Scientist: The target is a bacterial DUF2185 domain-containing protein.

Target sequence: MHSHQFDHWPFADAHNTASFSTTKVVREHLPVLMVSHDADGAWQFLDASTDEPGEALLVCMACMYERDQSLEQIADLPLGWSAWRQEVGGTWERFENPPEDDDEDADSTD

Starting minibinder: QFFFFPSLGRRTLRKVAEEQPDKLRRMVVDGDPGVIIEVRDPEFRRLFGRQRRRLRRRARRVAQ

A model of the two together, with the target as the first chain:
Amino acid sequence: MHSHQFDHWPFADAHNTASFSTTKVVREHLPVLMVSHDADGAWQFLDASTDEPGEALLVCMACMYERDQSLEQIADLPLGWSAWRQEVGGTWERFENPPEDDDEDADSTD
Amino acid sequence: QFFFFPSLGRRTLRKVAEEQPDKLRRMVVDGDPGVIIEVRDPEFRRLFGRQRRRLRRRARRVAQ
């Protein structure tokens, strides 16, 4: 079995926990520029593609961390939050995830 | 009062466990770093795409 090489594991989740990514990140090697820690505990590791998001994949979290150890910077992201950066090496901006039903966020409620 | 847990990720993991149990076991039990599981559920793929577009739109607003 091939093991990952890293000095420490920064996430509270086990390193072999399944996470979501896309063909853009995993197969086309675009950088991870957006991360979501969903309310149900799932992690998503995404690039910043605008028009073609790629297909959904499950990969283990250790595999994603081996690709980019800077993900440790947002390993403490709370449930229901996301983080975004403009480029690798840039500052992460954190925000609460929008509600699943976006239609009710027009003007009437916050 | 209604209480629900709409959980796209949890339902998808349940469906993958039903349809691709050997791959999921290799990933999460055996720790095999080479396992990649394609999510083939059309409903999940549609909702996943919508969620990512919403998250990306929110991220652009935070940056600006």
């Amino acid at each position: 079995m091939h093991s990952h090489q890293f000095d420490h594991w920064p996430f509270a989740d086990a390193h072999n926990t399944a996470s979501f990514s896309t063909t853009k990140v995993v197969r086309e090697h675009l950088p991870v520029l957006m991360v979501s820690h969903d309310a149900d505990g799932a992690w998503q590791f995404l690039d910043a593609s605008t028009d073609e998001p790629g297909e959904a994949l499950l990969v283990c979290m250790a595999c994603m961390y081996e690709r980019d150890q800077s993900l440790e910077q947002i390993a403490d992201l709370p449930l229901g939050w996301s983080a975004w950066r403009q480029e690798v090496g840039g500052t992460w901006e954190r925000f609460e995830n929008p509600p699943e039903d976006d239609d009710e966020d027009a003007d009437s409620t916050d | 009062q209604f209480f629900f847990f709409p959980s796209l990720g949890r339902r998808t993991l349940r469906k993958v466990a039903e349809e691709q149990p050997d791959k999921l076991r290799r990933m999460v039990v055996d720790g095999d770093p080479g396992v990649i599981i394609e999510v083939r559920d059309p409903e999940f793929r549609r909702l996943f795409g919508r969620q990512r577009r919403r998250l990306r739109r929110r991220a652009r607003r935070v940056a600006q």

Colleague: All structures and outcomes here are computed, from predictions assessed where the two chains meet, rather than measured.

Scientist: What does S7A do to the binder?

Colleague: Predicted binding hardly changes. Ser7 hydrogen-bonds to the target's Asp40, while alanine only rests against it, so the hydroxyl seems dispensable. The starting design remains the reference.

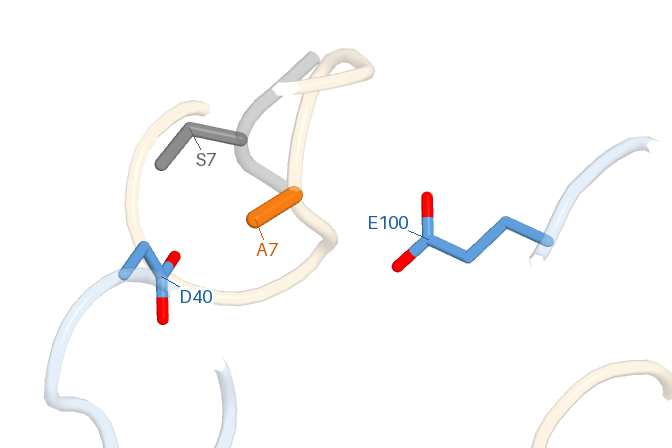
S7A near Asp40 and Glu100, with the old side chain gray, the new one orange and target residues blue. These views use one predicted model apiece and draw its polar contacts as dashes; the discussion ignores those that don't recur across predictions.

Scientist: What about V29E/R56L/V62F?

Colleague: This design is predicted to bind more tightly and becomes the reference. In the binder's third helix, Leu56 keeps arginine's contact with target Met34 and trades Thr50 for Ala48. Phe62 reaches target Trp84 and Glu93 as well as Phe95, which valine already touches. Binder Arg60 gains a salt bridge to target Asp51, while Glu29 has no lasting partner. Better nonpolar packing is a plausible cause, but no single mutation can take the credit.

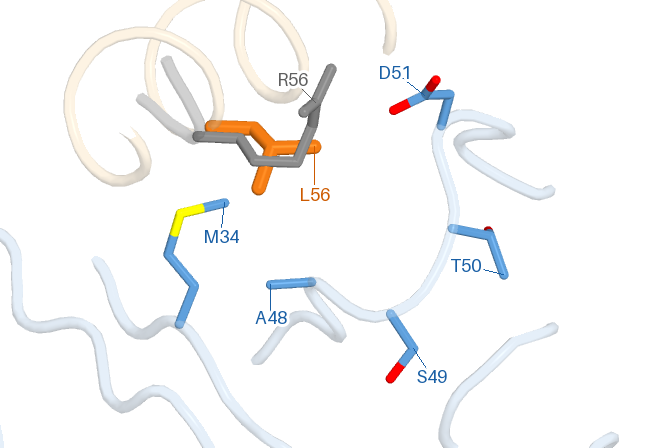
R56L among target Met34, Ala48, Thr50 and Asp51.

Scientist: And F44N on top of that?

Colleague: Tighter binding is predicted, so it joins the reference. Phe44, in the third helix, lies against target Phe20 and Ala56, whereas asparagine makes no consistent contact. The binder's Phe48 takes up Phe20 and leaves target Thr22 and Leu46. Perhaps removing one ring lets the other settle better, though the contacts alone don't account for the gain.

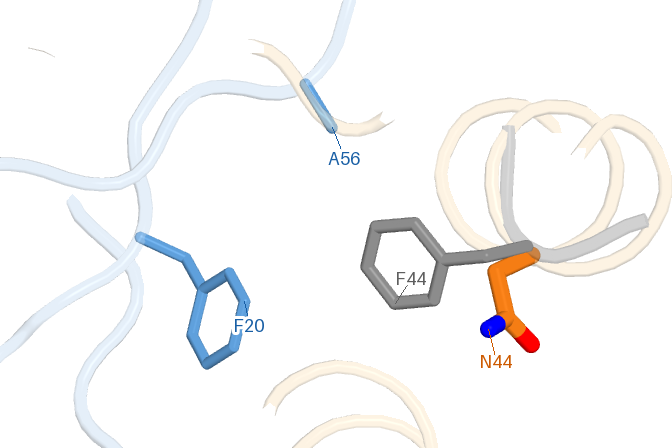
F44N beside target Phe20 and Ala56.

Scientist: How does R10K/L24M/E38N fare?

Colleague: It is predicted to bind much more weakly and is dropped. Lys10 retains the backbone hydrogen bond to target Asp40, and binder position 24 only grazes target Leu58 either way. In the binder's loop, Asn38 still touches target Leu57 but loses glutamate's salt bridge to Arg27. The pose also moves, and binder Arg60 parts from Asp51. The missing charge is a suspect, but it isn't isolated.

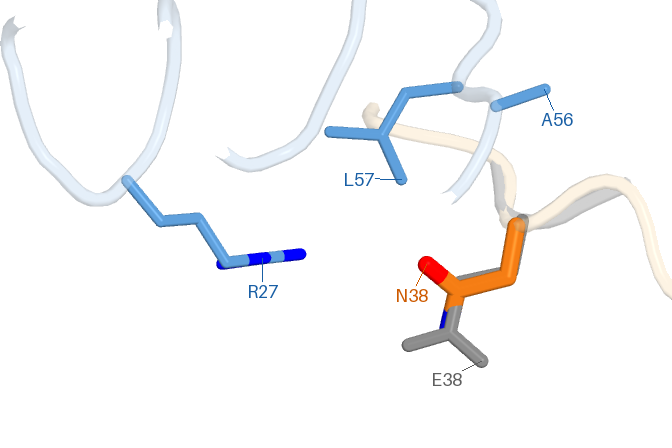
E38N with target Arg27, Ala56 and Leu57.

Scientist: What happens with L55S?

Colleague: Predicted binding is far weaker. Leu55, in the third helix, sits against target Met34 and Phe95, and serine keeps only Phe95. A small polar group probably covers these greasy side chains poorly. The reference keeps leucine.

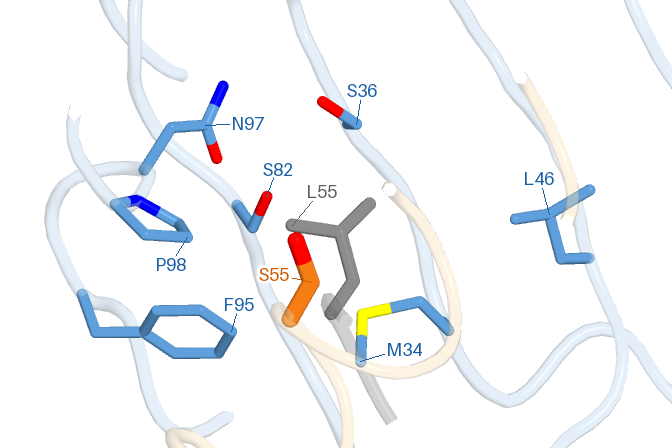
L55S near target Met34, Leu46 and Phe95.

Scientist: And L55D?

Colleague: Again, the design is predicted to bind much more weakly. Aspartate holds neither Met34 nor Phe95, and the binder repositions, losing its Arg52 hydrogen bond to target Thr50 and its Arg60 bridge to Asp51. Both substitutions suggest that this spot needs a hydrophobic side chain, so Leu55 stays.

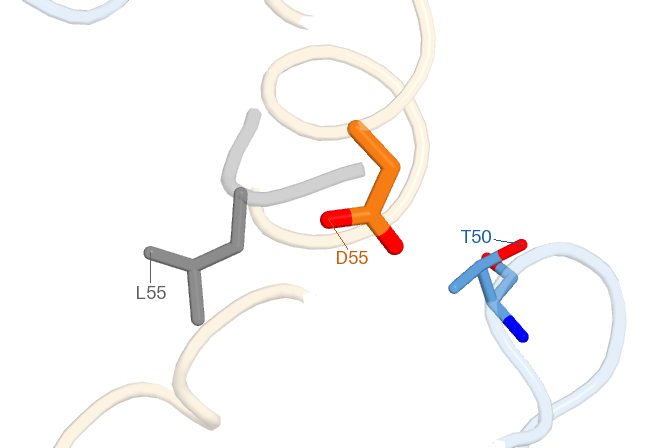
L55D with target Thr50, the old binder overlaid on the new pose.

Scientist: What comes of T12I/M27L/Q51E?

Colleague: Much weaker binding is expected, and none is kept. Ile12 meets target Phe20 as threonine does. Met27, in the second helix, spans target Ala18, Leu58, Val59 and Cys60, but branched leucine misses Val59. Glu51 gives up glutamine's faint contacts with target Gln44 and Glu100, whose charge might repel it. Binder Phe48 also leaves Phe20. The blame can't be assigned to one mutation.

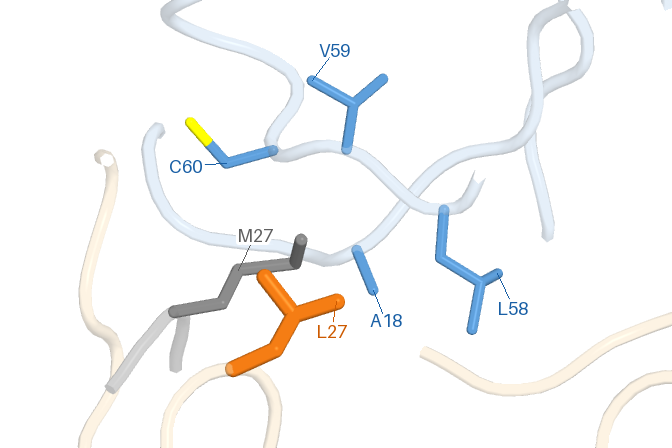
M27L against target Ala18, Leu58, Val59 and Cys60.

Scientist: Does V28T make a difference?

Colleague: Essentially none to predicted binding. This second-helix residue hydrogen-bonds to target Asn16 through its backbone, which similarly shaped threonine does equally well. The reference retains valine.

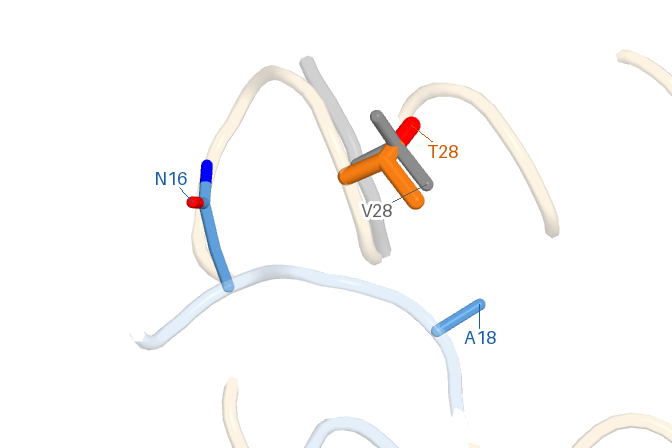
V28T beside target Asn16 and Ala18.

Scientist: What about R52W?

Colleague: It is predicted to bind far more weakly, with no reliable placement of the binder. Arg52, in the third helix, lies along target Leu46 and Pro53, forms a salt bridge with Asp47 and hydrogen-bonds to the Thr50 backbone. A rigid double ring may not fit there, but tryptophan's contacts are too uncertain to interpret. Arginine stays.

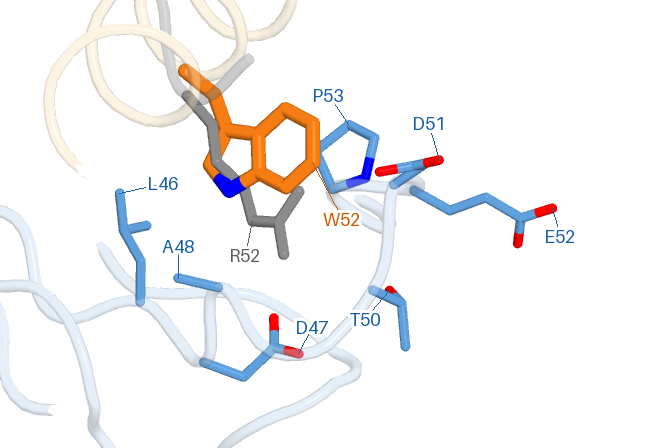
R52W near target Leu46, Asp47, Thr50 and Pro53.

Scientist: How does R45Y compare with the reference?

Colleague: The prediction is much weaker binding, so it is discarded. Arg45, early in the third helix, forms a salt bridge with target Glu55. Tyrosine touches that glutamate but can't complement its charge, which likely explains the loss.

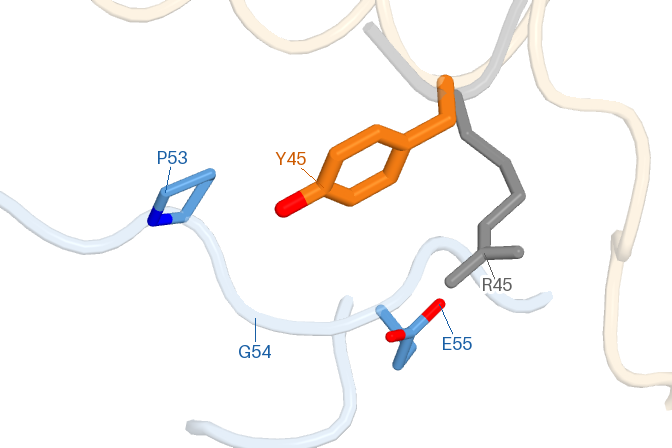
R45Y beside target Pro53, Gly54 and Glu55.

Scientist: And D32N/R52P/R54Q?

Colleague: This design is expected to bind far more weakly, and its pose is uncertain. Asp32, in a binder loop, has no regular partner to lose. However, the design removes both Arg52, with its contacts, and Arg54, which bridges to target Glu100 and Asp103. Proline could also disrupt the third helix. These effects can't be separated, and the reference stands.

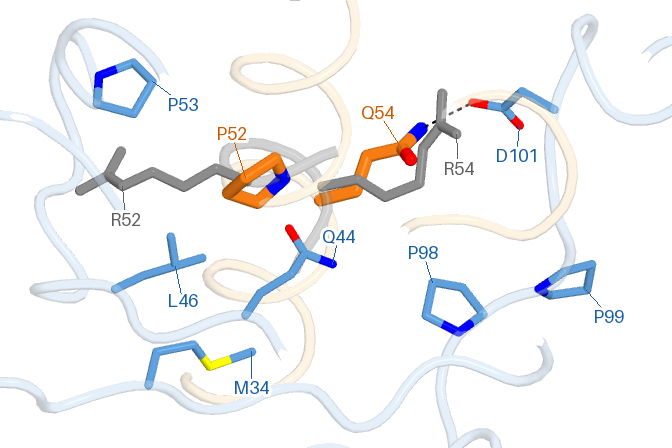
R52P and R54Q near target Leu46, Pro53, Pro98 and Asp101.

Scientist: What does R52L do?

Colleague: It too is predicted to bind much more weakly. Leucine touches target Ala48, Asp51 and Pro53, but lacks arginine's Leu46 contact, Asp47 salt bridge and hydrogen bond to the Thr50 backbone. This target loop seems to need reach and a polar tip, so arginine remains.

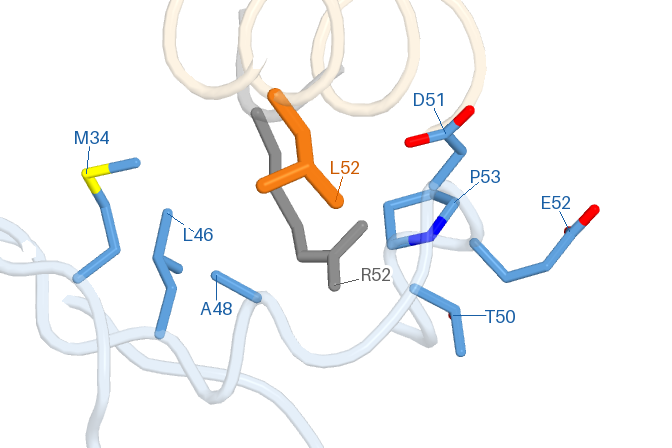
R52L among target Leu46, Ala48, Thr50, Asp51 and Pro53.

Scientist: What is the effect of F62A?

Colleague: Predicted binding weakens. Near the binder's C-terminus, Phe62 covers target Trp84, Glu93 and Phe95, while alanine only brushes Glu93 and Phe95. That suggests the ring contributes useful packing on this aromatic patch, and the reference keeps it.

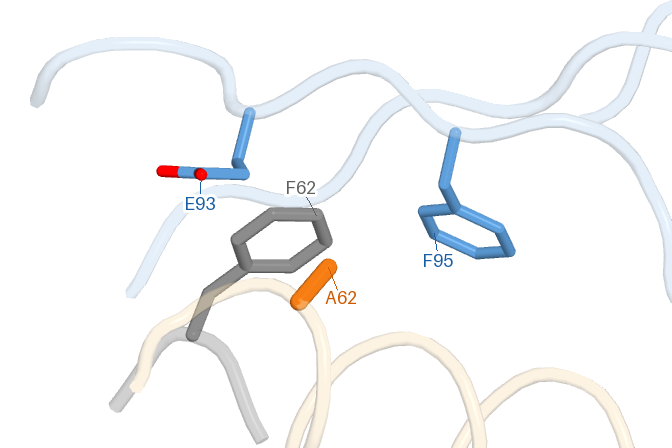
F62A with target Glu93 and Phe95, the old binder overlaid on the new pose.

Scientist: And R54K?

Colleague: The design is predicted to bind more weakly. Arg54 rests on target Pro98 and Glu100 and forms salt bridges with Glu100 and Asp103, whereas lysine merely skims Pro98. Charge alone appears insufficient, perhaps because arginine's longer, forked end engages the acidic tail better. Arg54 is retained.

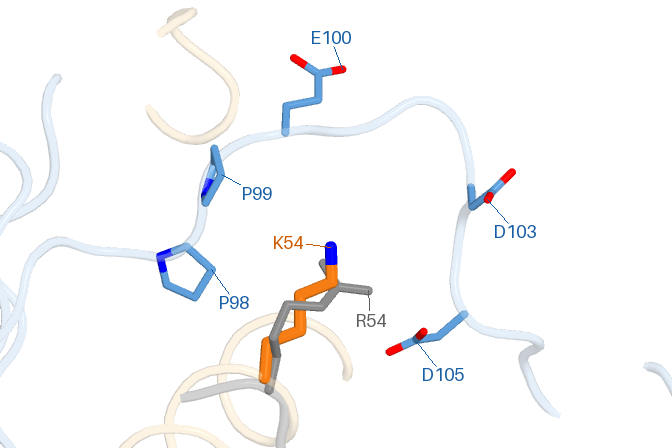
R54K beside target Pro98, Glu100 and Asp103.

Scientist: How does G9Q turn out?

Colleague: Weaker binding is predicted. Gly9, in the first helix, only just reaches target Phe20, Asp40 and Ala42. Glutamine presses against Phe20 and Ala42 and hydrogen-bonds to target Asp38, but binder Arg10 loses its backbone hydrogen bond to Asp40. The added bulk may disturb a close fit, so glycine stays.

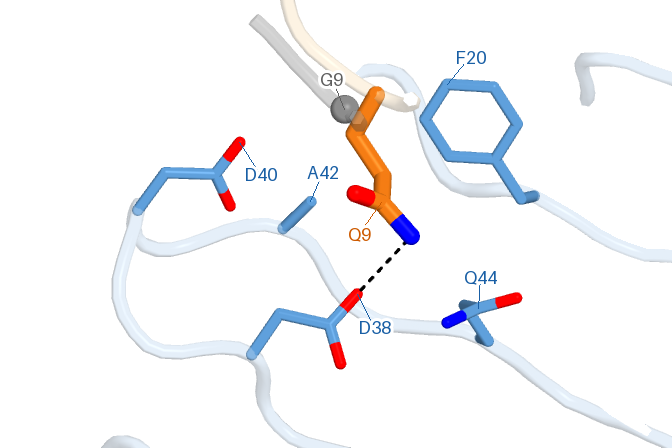
G9Q among target Phe20, Asp38, Asp40 and Ala42.

Scientist: What about R58N?

Colleague: It is predicted to bind far more weakly and is set aside. At this third-helix position, both residues touch target Phe95, so the contacts don't explain the drop. Arginine might interact better with the ring, or asparagine might destabilize the helix.

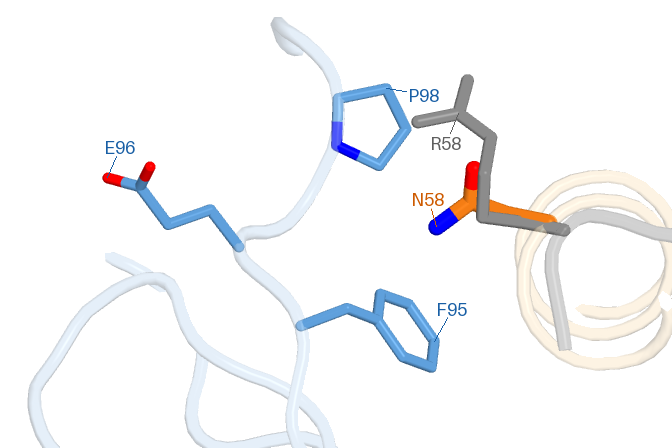
R58N near target Phe95, Glu96 and Pro98.

Scientist: And Q51S?

Colleague: Predicted binding is about the same. Gln51 only grazes target Gln44 and Glu100, and serine still grazes Gln44, so little seems at stake. Binder Arg50 picks up a contact with target Glu104. The reference is unchanged.

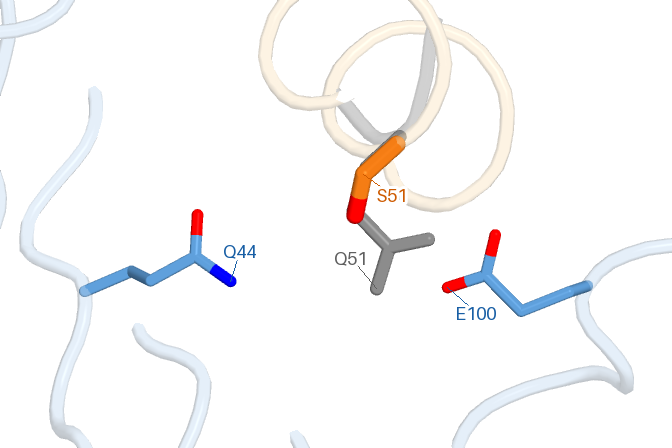
Q51S with target Gln44 and Glu100.

Scientist: What happens with M27Y/L56V/R58W?

Colleague: The design is expected to bind much more weakly and isn't kept. Tyr27 hydrogen-bonds to the backbone of target Val59 and Cys60 but loses methionine's packing against Leu58 and Val59, and binder Val28 lets go of target Asn16. Shorter Val56 keeps target Ala48 but not Met34, while Trp58 still meets Phe95. Lost nonpolar packing may outweigh the new bonds, though each mutation's share is unknown.

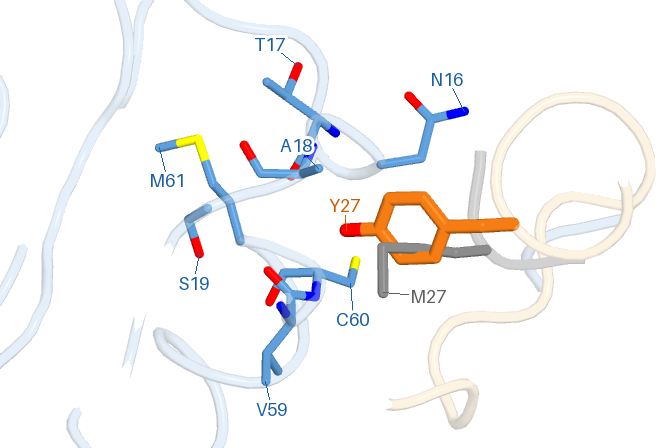
M27Y near target Asn16, Ala18, Val59 and Cys60.

Scientist: How about Q51S/R52Y/F62A?

Colleague: Its predicted binding roughly matches the reference, which stays in place. Ser51 and Ala62 make only slight contact with the target. Tyr52 gives up the Asp47 salt bridge but spreads across target Met34, Leu46, Ala48 and Asp51 through Pro53, hydrogen-bonding to the Ala48 and Thr50 backbones. Since Q51S alone is neutral and F62A alone weakens predicted binding, tyrosine may be compensating, although it never appears by itself.

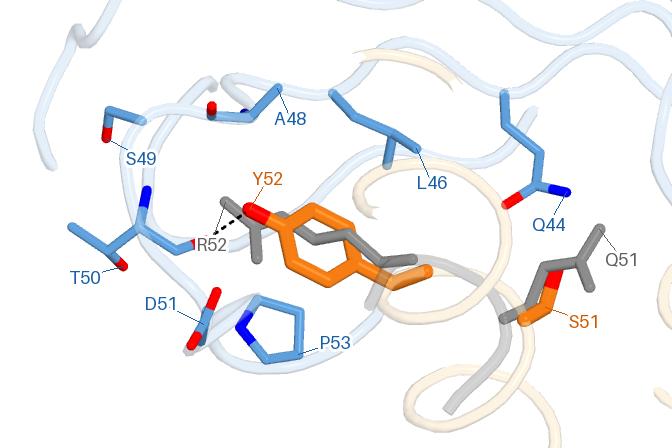
R52Y and Q51S among target Gln44, Leu46, Ala48, Thr50 and Pro53.

Scientist: Which design is best overall?

Colleague: The one carrying V29E/F44N/R56L/V62F. It is predicted to bind much more tightly than the starting design, with a confidently modelled interface.

Its sequence: QFFFFPSLGRRTLRKVAEEQPDKLRRMVEDGDPGVIIEVRDPENRRLFGRQRRRLLRRARRFAQ

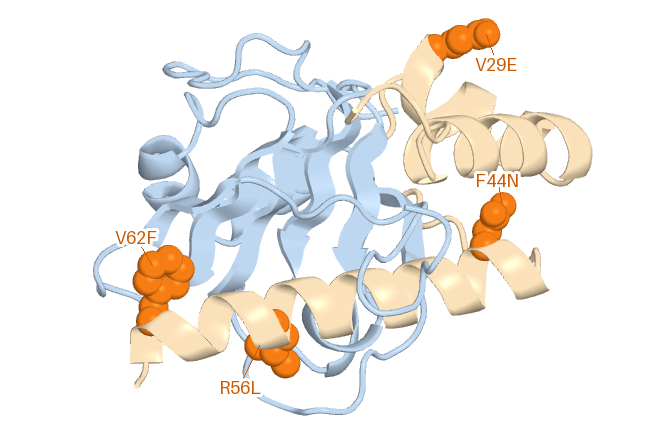
The final complex, with the target pale blue, the binder pale orange and side chains that differ from the start as orange spheres.

Scientist: So what does this target want from a binder?

Colleague: The predictions favor hydrophobic coverage along the third helix: Leu55 against target Met34 and Phe95, and Phe62 over Trp84 and Phe95. Binder Leu56 also meets Met34, and Phe48 meets Phe20, with asparagine preferred to another ring at binder position 44.

They favor arginines on that helix too: Arg45 for target Glu55, Arg54 for Glu100 and Asp103, and Arg58 beside Phe95. Binder position 52 seems to need a long side chain that hydrogen-bonds to the target's Thr50 backbone, either arginine or possibly tyrosine.

Elsewhere, binder Ile37 and Val39 pair backbone to backbone with target Leu58 and Ala56. Nearby, Met27 against target Leu58 and Val59, and Glu38 opposite target Arg27, look worth keeping, though the evidence comes only from combined mutations. Binder positions 7, 28 and 51 tolerate the modest swaps tried.

The predictions argue against small polar or acidic residues at binder position 55, tryptophan or leucine at 52, added bulk at 9, and replacing the arginines at 45, 54 or 58, even with lysine in the case of Arg54.